# Fitting an antibody to a charged and aromatic site on adenosylmethionine decarboxylase

A protein surface that mixes acids, lysines and aromatic rings poses a chemical problem: a binder must cover the rings while compensating the nearby polar groups for the water they lose. An antibody Fv faced such a site on adenosylmethionine decarboxylase from the Patescibacteria group. All structures and binding effects described here came from computation, and none was measured.

Target sequence: MKNTWGKPRTKNFVLIRGKHLIIDAYGIKEKKLKNQRAIKKLLGGLPKKFKMRTLRQPAVAKVVSDKYYDWGISGFVMLYESHISLHTWPNEGYVAMDIYSCKDFNDKEIVKYLKKYWSCGKIKVKTILRG

Starting Fv: VH: QVQLVQSGAEVKKPGSSVKVSCKASGGSDFMVKISWVRQAPGQGLEYLGWILLFHEFPKYNEKFKGRVTITADKSTSTAYMELSSLRSEDTAVYYCARQDLLSESGEAGEYWGQGTMVTVSS VL: DVVMTQSPLSLPVTLGQPASISCRSSQSLVFDDGNTRLYWFQQRPGQSPRRLIYKASNRDSGVPDRFSGSGSGTDFTLKISRVEAEDVGVYYCMQSLDQLQTFGQGTKLEIK

In silico complex, binder last:
């Protein structure tokens, strides 16, 4: 299966294809997963490492359940090329991340960077080609 | 109705291993924590660890690190606890407990299995 | 490790009288969201444990209103306003501050 990676759109039409990197990381210290400032900084800085540009400032918010679920952080950054999102579960040592881009990026480099950033014990990755 | 059904009682010799199962039914597996707790005869409750059922990722009480292995098979909604290098002081009832981490109803309670007696005798 | 210490360990009570069980933690159980990660369990003879109180003071569904939890920080109390025969059993506090949990030693409530 061949894919055409995203290029600037022309008036005549270009099929947009993208790559969606789905990341689940485990065994992460609670302190990292509840640090809103650090997570906002991660979302703002991560695109530059992969030659992508943010379109808007990252948005992060606490998410708190009413009864048994502990709070976590949800974050999102809109890119010219698409987006990065995450949701943390501090009490469970877990983060779910999505990286979607119409521009190609190095999956292995991103995963290597995130594994170090989170200092996680286990990371699961799935790549889905879009289009 | 959420139910947790554990495997039957076991009698083991010192130095062997035991693996207890806990099958969850009647609920979602997504963002569900299965915890393992034991109780020696006449003694209190002692926490062994937990696993996120769908994610199959465990966390252990450091006291049991290296002897306890907690796993899950999400295709059967079953969690397992294996304790190795058994000693007589490991004789206990072993319980599993389930918590739905995303329950919005406020009515989701913690659910417990019926317990599994493990006897370690020489 | 967070150490949970209960007192008394044995609590004989006359039917209809109040009972009070103390639980102390080796560090504050207040989480960053402002909630207190302290839970109370009841274990009747021959039964699995049952959660009574979550987050220090909230009664679980189906728990009689004669049960109440209070306290914050490191000192907590479970009260039974009028002990009934079915209240016989062992009561445990549990902390869930971090990714690890620990129980108190248990308090055995008996009718004298």
């Amino acid at each position: 299966m061949k894919n055409t990676w995203g290029k600037p759109r022309t008036k005549n039409f270009v099929l947009i294809r993208g790559k969606h990197l789905i990341i689940d990381a485990y065994g992460i210290k609670e302190k990292k997963l509840k640090n809103q400032r650090a997570i906002k900084k991660l979302l703002g800085g991560l695109p530059k490492k992969f030659k992508m540009r943010t379109l808007r400032q990252p948005a992060v918010a606490k998410v708190v359940s009413d009864k048994y679920y502990d709070w976590g952080i949800s974050g999102f950054v809109m890119l010219y090329e698409s987006h990065i999102s995450l949701h943390t579960w501090p009490n469970e040592g877990y983060v779910a991340m999505d990286i979607y881009s119409c521009k190609d990026f190095n999956d292995k480099e991103i995963v290597k960077y995130l594994k170090k950033y989170w200092s996680c014990g286990k990371i699961k990755v799935k790549t889905i080609l879009r289009g | 109705q959420v139910q947790l059904v554990q495997s039957g009682a076991e009698v083991k010799k010192p130095g062997s291993s035991v693996k207890v199962s806990c099958k969850a039914s009647g609920g979602s597996d997504f963002m569900v924590k299965i915890s393992w707790v034991r109780q020696a005869p006449g003694q209190g409750l002692e926490y062994l660890g937990w696993i996120l059922l769908f994610h199959e990722f465990p966390k252990y009480n450091e006291k049991f690190k290296g002897r306890v292995t907690i796993t899950a098979d999400k295709s059967t909604s079953t969690a397992y606890m294996e304790l190795s290098s058994l000693r007589s002081e490991d004789t206990a009832v072993y319980y599993c407990a389930r918590q739905d981490l995303l329950s919005e109803s406020g009515e989701a309670g913690e659910y417990w299995g019926q317990g599994t007696m493990v006897t370690v005798s020489s | 490790d967070v150490v949970m210490t209960q007192s008394p360990l044995s609590l004989p009570v006359t039917l209809g009288q109040p009972a009070s069980i103390s639980c102390r933690s080796s560090q504050s159980l207040v989480f960053d969201d402002g909630n207190t990660r302290l839970y109370w369990f009841q274990q009747r003879p021959g039964q699995s444990p049952r959660r009574l109180i979550y987050k220090a003071s909230n009664r679980d569904s189906g728990v009689p209103d004669r049960f109440s939890g209070s306290g914050s920080g490191t000192d907590f109390t479970l009260k039974i306003s009028r002990v009934e025969a079915e209240d016989v059993g062992v009561y445990y506090c549990m902390q869930s501050l971090d990714q690890l949990q620990t129980f108190g030693q248990g308090t055995k409530l008996e009718i004298k």

Antibody residues carry HC or LC for the heavy or light chain, and residues without either label belong to the target. Numbering runs sequentially along each chain, without an antibody numbering scheme. Each candidate was built from and compared with the working design, the best at that point.

## CDR-L1 and CDR-H2 at the charged surface

The first candidate, LC Asp32Glu, lengthened a CDR-L1 side chain that formed a salt bridge with target Lys34. Predicted affinity decreased, and the substitution was dropped. The variant could not be placed reliably on the target, so its contacts were unknown. Because the charge was preserved, the extra methylene may have put the carboxylate in a less suitable position.

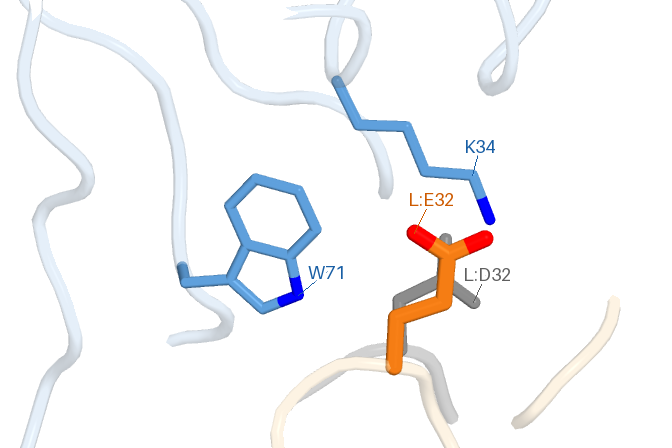
LC Asp32Glu is overlaid on the earlier pose, with the old side chain in gray, the new one in orange, and target Lys34 and Trp71 in blue. These views use one predicted model apiece and draw its polar contacts as dashes; only those that persist from model to model count as bonds in the text.

LC Asp32Ser replaced the same partner of Lys34 with a small, neutral residue. It underperformed in silico and also lacked a dependable bound structure. Serine can form hydrogen bonds but no salt bridge, so the two results together suggested that both the charge and the short reach of aspartate mattered.

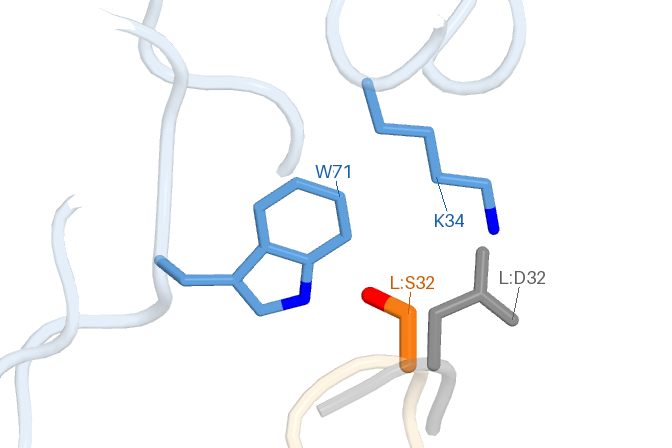
LC Asp32Ser is superposed on the earlier pose beside target Lys34 and Trp71.

Farther along the loop, LC Arg37Leu removed an arginine that lay against target Asp70, paired with its charge and hydrogen-bonded to Asn91. This candidate came out behind in the prediction. Its binding geometry was uncertain, but leucine could have supplied neither polar interaction, a plausible reason for the loss.

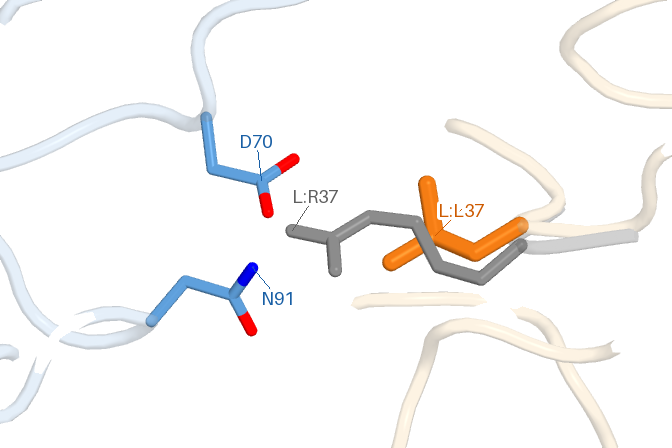
LC Arg37Leu is shown on the earlier pose with target Asp70 and Asn91.

In CDR-H2, HC Trp50His shrank an aromatic side chain that rested against target Glu92. The substitution was expected to hurt binding, so tryptophan stayed. No trustworthy complex emerged, although the smaller, more polar imidazole probably could not cover the glutamate as the indole had.

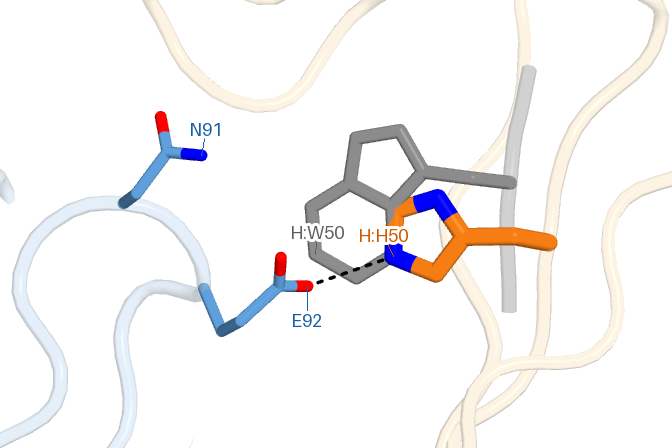
HC Trp50His appears beside target Asn91 and Glu92.

LC Arg37Gln put a neutral amide in place of the arginine that contacted Asp70 and Asn91. It was inferior by the score, with no well-defined placement. Since both polar glutamine and nonpolar leucine fell short, the position seemed to favor arginine's positive charge, its length or both.

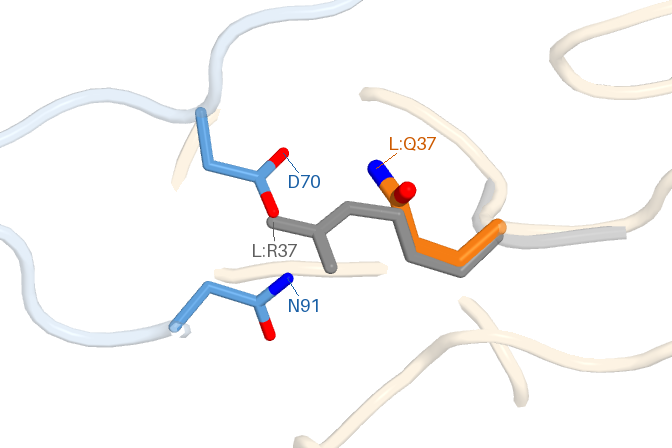
LC Arg37Gln is overlaid on the earlier pose near target Asp70 and Asn91.

## The heavy-chain loops

HC Glu107His changed a CDR-H3 residue that had no persistent contact with the target. Predicted affinity increased, and this candidate became the working design. The histidine made no steady contact at this stage either, so direct interactions did not explain the gain. Removing a negative charge in the vicinity of target Asp70 may have eased repulsion, or the loop's preferred shape may have changed.

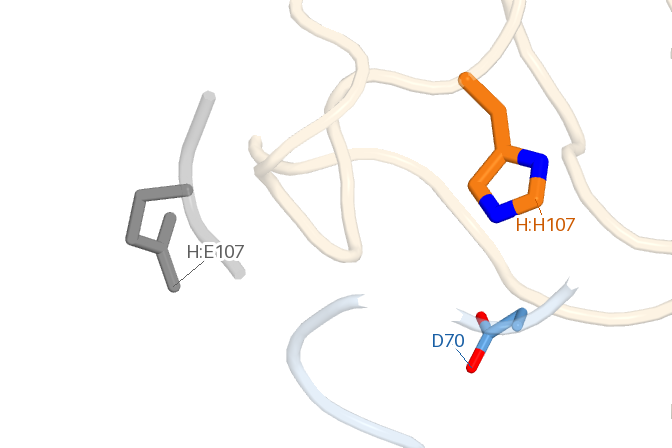
HC Glu107His is shown with target Asp70, the old binder having been laid onto the new pose.

HC Lys33Asp reversed the charge of a CDR-H1 residue that lay along target Glu92 and formed a salt bridge with it. The candidate came out far behind in the prediction. Its contacts could not be assigned with confidence, but the likely cost was twofold: an attractive pair was removed, and one carboxylate would have faced another.

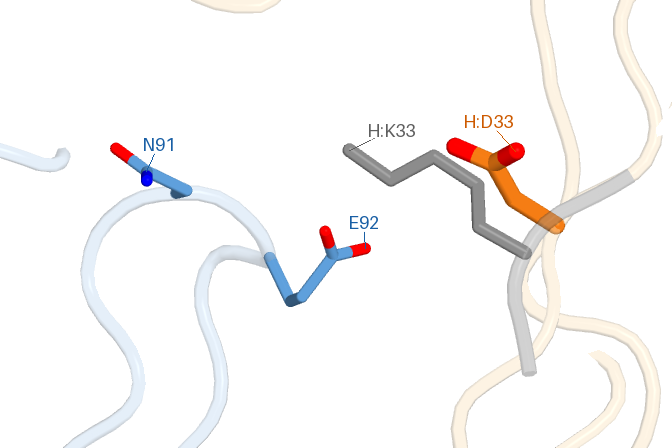
HC Lys33Asp is drawn with target Asn91 and Glu92.

HC Phe57Leu exchanged a CDR-H2 ring that covered target Tyr26, Gly27 and Lys122 for a branched aliphatic group. It underperformed in silico and gave no reliable complex. Leucine preserved hydrophobic character, which suggested that the broad, flat face of phenylalanine suited this patch.

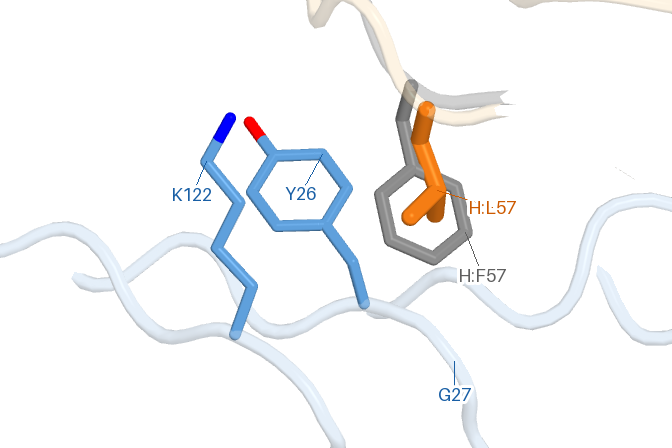
HC Phe57Leu appears with target Tyr26, Gly27 and Lys122.

## Target backbone and neighboring tyrosines

In CDR-L3, LC Gln99His replaced a glutamine that hydrogen-bonded to the backbone of target Ile28 and Pro90 and leaned against Asn91. Predicted affinity decreased sharply, and the bound arrangement was unresolved. Backbone groups have little freedom to adjust to a new partner, so a rigid imidazole probably could not reproduce the geometry of the flexible glutamine.

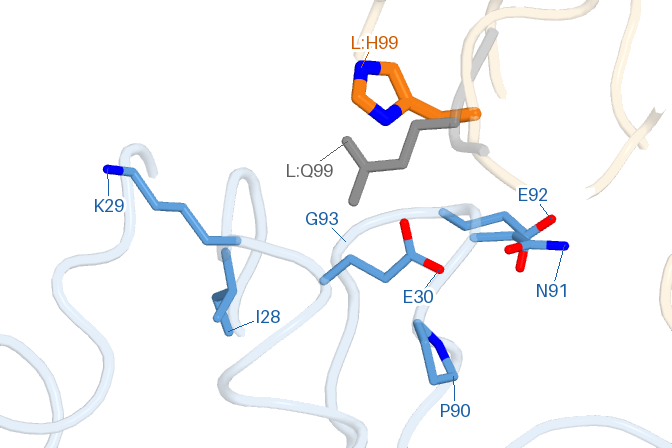
LC Gln99His is superposed on the earlier pose among target residues including Ile28, Pro90 and Asn91.

HC His55Tyr enlarged a CDR-H2 side chain that nestled against target Tyr26 and Tyr94. It was markedly inferior by the score, and histidine was retained. Without a dependable structure the cause remained uncertain, but the longer phenol may have crowded the target's rings.

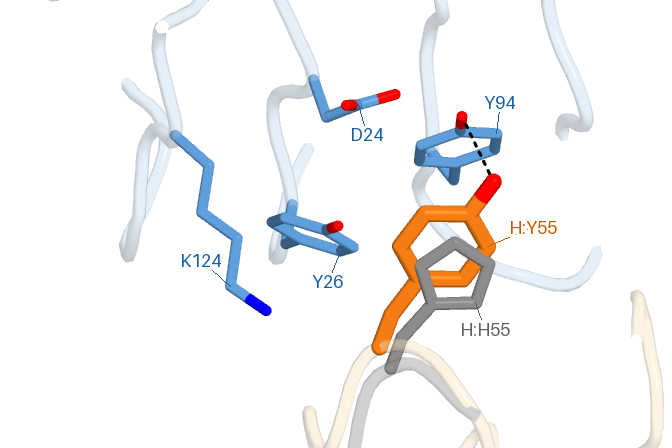
HC His55Tyr is shown with target Asp24, Tyr26, Tyr94 and Lys124.

## The rim of the interface at CDR-L3

LC Leu97Ser put a small polar residue where leucine had only grazed target Glu30 and Asn91. It outperformed the working design in silico and was carried forward alongside HC Glu107His. Serine only brushed Glu30. Elsewhere, a backbone-to-backbone hydrogen bond between HC Glu104 and target Lys67 disappeared, as did the contact of LC Phe31 with target Trp71. The contacts therefore offered no explanation, although a poorly buried leucine may have been ill suited to this polar rim.

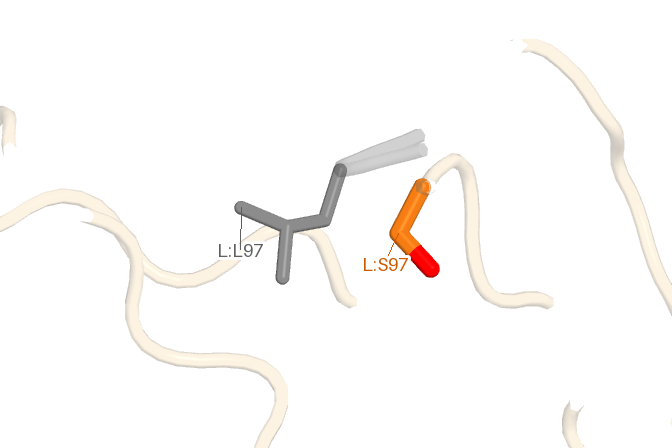
LC Leu97Ser is shown with no target residue close enough to be drawn.

LC Ser97Thr then added a methyl group to that serine, at the margin of Glu30. Predicted affinity was essentially unchanged, so serine stayed. Threonine lightly touched Glu30 and Asn91, while LC Asp33 gained contact with target Val64 and LC Asn35 hydrogen-bonded to the backbone of target Ser65. Either small hydroxyl residue seemed acceptable, and the added contacts brought no clear computed benefit.

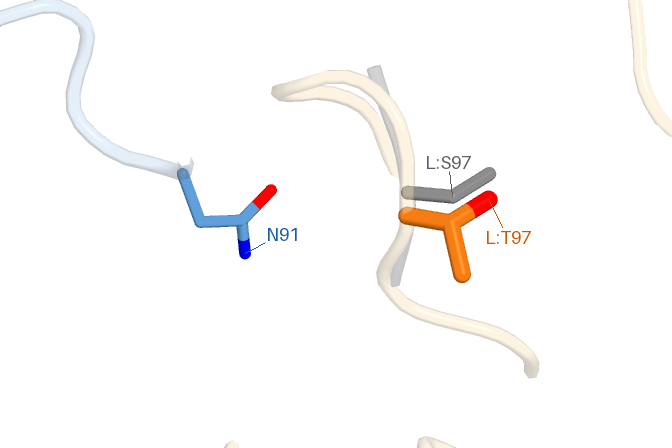
LC Ser97Thr appears beside target Asn91.

## CDR-H3 and the loop around Tyr69

HC Ala108Pro introduced a ring at a position with no lasting target contact. This candidate came out ahead in the prediction, and proline joined the working design. It settled against target Tyr69. LC Asp32 also gained contact with target Trp71, and the interactions with Val64 and Ser65 seen in the threonine candidate appeared again. Proline offers a nonpolar surface to aromatic rings and restricts its own backbone, so both packing and a steadier loop may have contributed.

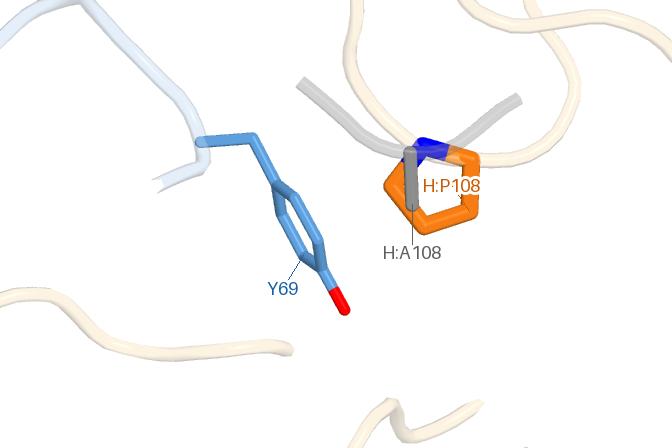
HC Ala108Pro is drawn with target Tyr69.

HC Gln99Glu placed a negative charge on a CDR-H3 residue that made only glancing contact with Tyr69. Predicted affinity decreased greatly, and the substitution was rejected. Glutamate held no steady target contact. LC Arg37 regained a salt bridge to target Asp70 that the working design lacked, but HC Glu104 lost contact with target Tyr68, and LC Asp32 no longer pressed against target Lys34. HC His107 also lost a hydrogen bond it had by then formed to the backbone of target Lys67. An unpaired charge may have disturbed the loop and shifted the wider interface.

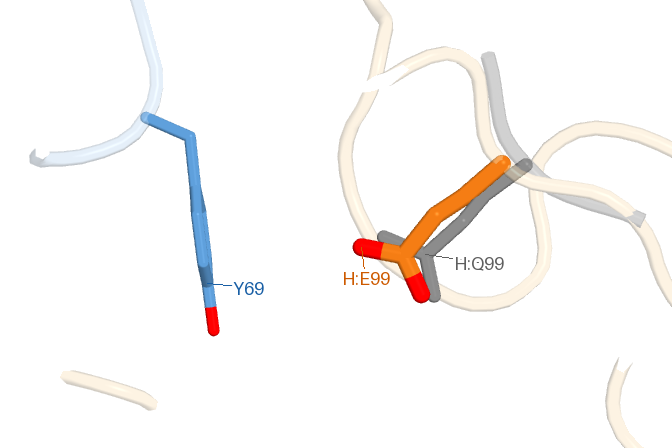
HC Gln99Glu is shown near target Tyr69.

## Backbone hydrogen bonds and the Glu92 patch

LC Gln99Ala removed the amide that bonded to the backbone of Ile28 and Pro90 and rested against Asn91. It underperformed by a wide margin in silico. Alanine scarcely reached Asn91, and contacts were lost between HC Leu102 and target Trp89 and between LC Ser96 and target Tyr69. Together with the histidine result, this suggested that glutamine's reach and hydrogen-bond geometry helped seat both chains.

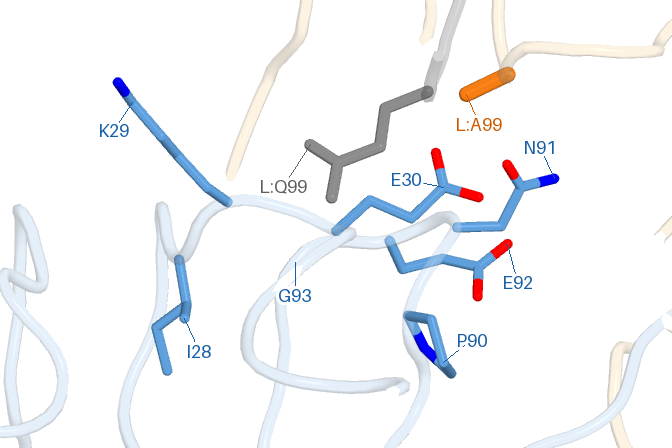
LC Gln99Ala appears among target residues including Ile28, Pro90 and Asn91.

In CDR-L2, LC Lys55Glu reversed the charge of a lysine that hydrogen-bonded to the backbone of target Asp66. The change was expected to hurt binding and was not kept. Glutamate merely skimmed Tyr69, and LC Arg37 lost its hydrogen bond to target Asn91. A carboxylate cannot donate a hydrogen bond to a backbone carbonyl, and the aspartates in this target loop may also have repelled it.

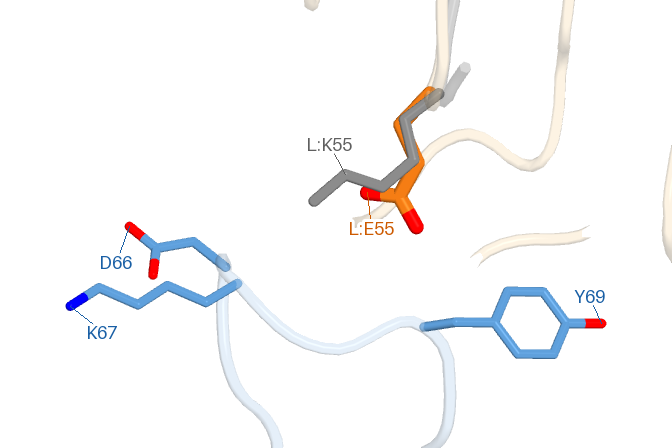
LC Lys55Glu is drawn with target Asp66, Lys67 and Tyr69.

HC Trp50Met exchanged the indole lying against Glu92 for a flexible thioether. The candidate was far inferior by the score. Methionine found no stable contact, HC Lys33 stopped packing against target Glu92, and LC Asp32 lost its packing against target Lys34. The hydrogen bond from LC Gln99 to the backbone of target Pro90 also disappeared. Since neither histidine nor methionine could stand in for it, the large, rigid indole probably supported neighboring interactions as well as its own.

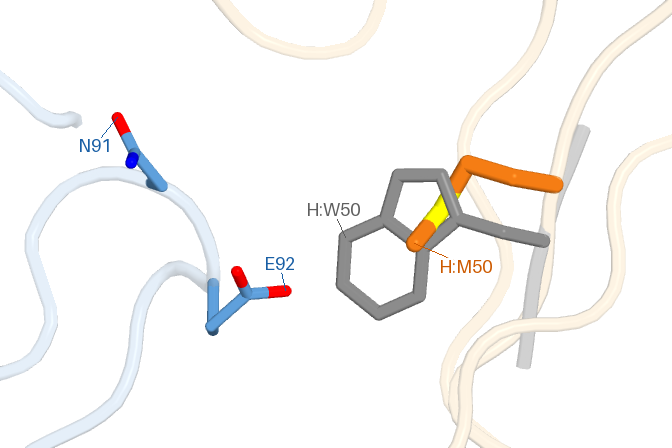
HC Trp50Met is shown beside target Asn91 and Glu92.

## The whole interface

The best design in the series combined HC Glu107His, LC Leu97Ser and HC Ala108Pro. It came out far ahead of the starting Fv in the prediction, and its interface was modelled with moderate confidence.

Final Fv: VH: QVQLVQSGAEVKKPGSSVKVSCKASGGSDFMVKISWVRQAPGQGLEYLGWILLFHEFPKYNEKFKGRVTITADKSTSTAYMELSSLRSEDTAVYYCARQDLLSESGHPGEYWGQGTMVTVSS VL: DVVMTQSPLSLPVTLGQPASISCRSSQSLVFDDGNTRLYWFQQRPGQSPRRLIYKASNRDSGVPDRFSGSGSGTDFTLKISRVEAEDVGVYYCMQSSDQLQTFGQGTKLEIK

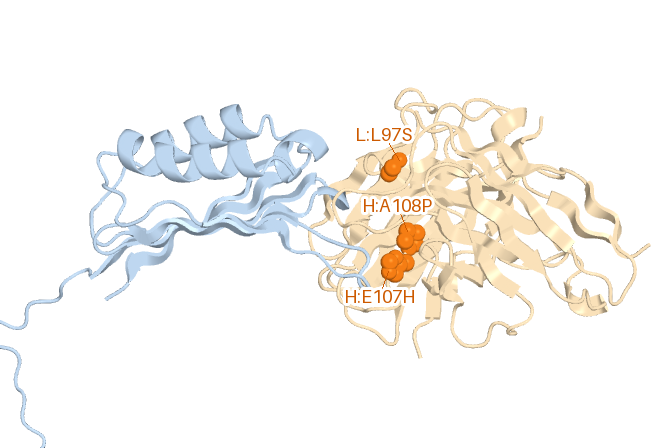
The final complex is shown with the target in pale blue, the binder in pale orange and the side chains that differ from the start as orange spheres.

The predictions favored a binder that met target Glu92 with a positive charge at HC Lys33 and a broad ring at HC Trp50. Around target Tyr26, they preferred the flat face of HC Phe57 and the compact ring of HC His55. The light chain supplied closely matched polar groups: the amide of LC Gln99 for the backbone of Ile28 and Pro90, the short acid LC Asp32 for Lys34, and the donor LC Lys55 for the backbone of Asp66. The long, basic LC Arg37 was also preferred, although in the final model it kept only its hydrogen bond to Asn91.

In CDR-H3, the predictions favored neutral HC Gln99 together with HC His107 and HC Pro108, both of which ended up against target Tyr69. At the rim, LC position 97 was best served by a small hydroxyl residue. The changes to avoid, by the same predictions, were acids at HC positions 33, 99 and 107 or LC position 55, smaller side chains at HC positions 50 and 57, a larger ring at HC position 55, and alterations to the reach or chemistry of LC Asp32, LC Arg37 and LC Gln99.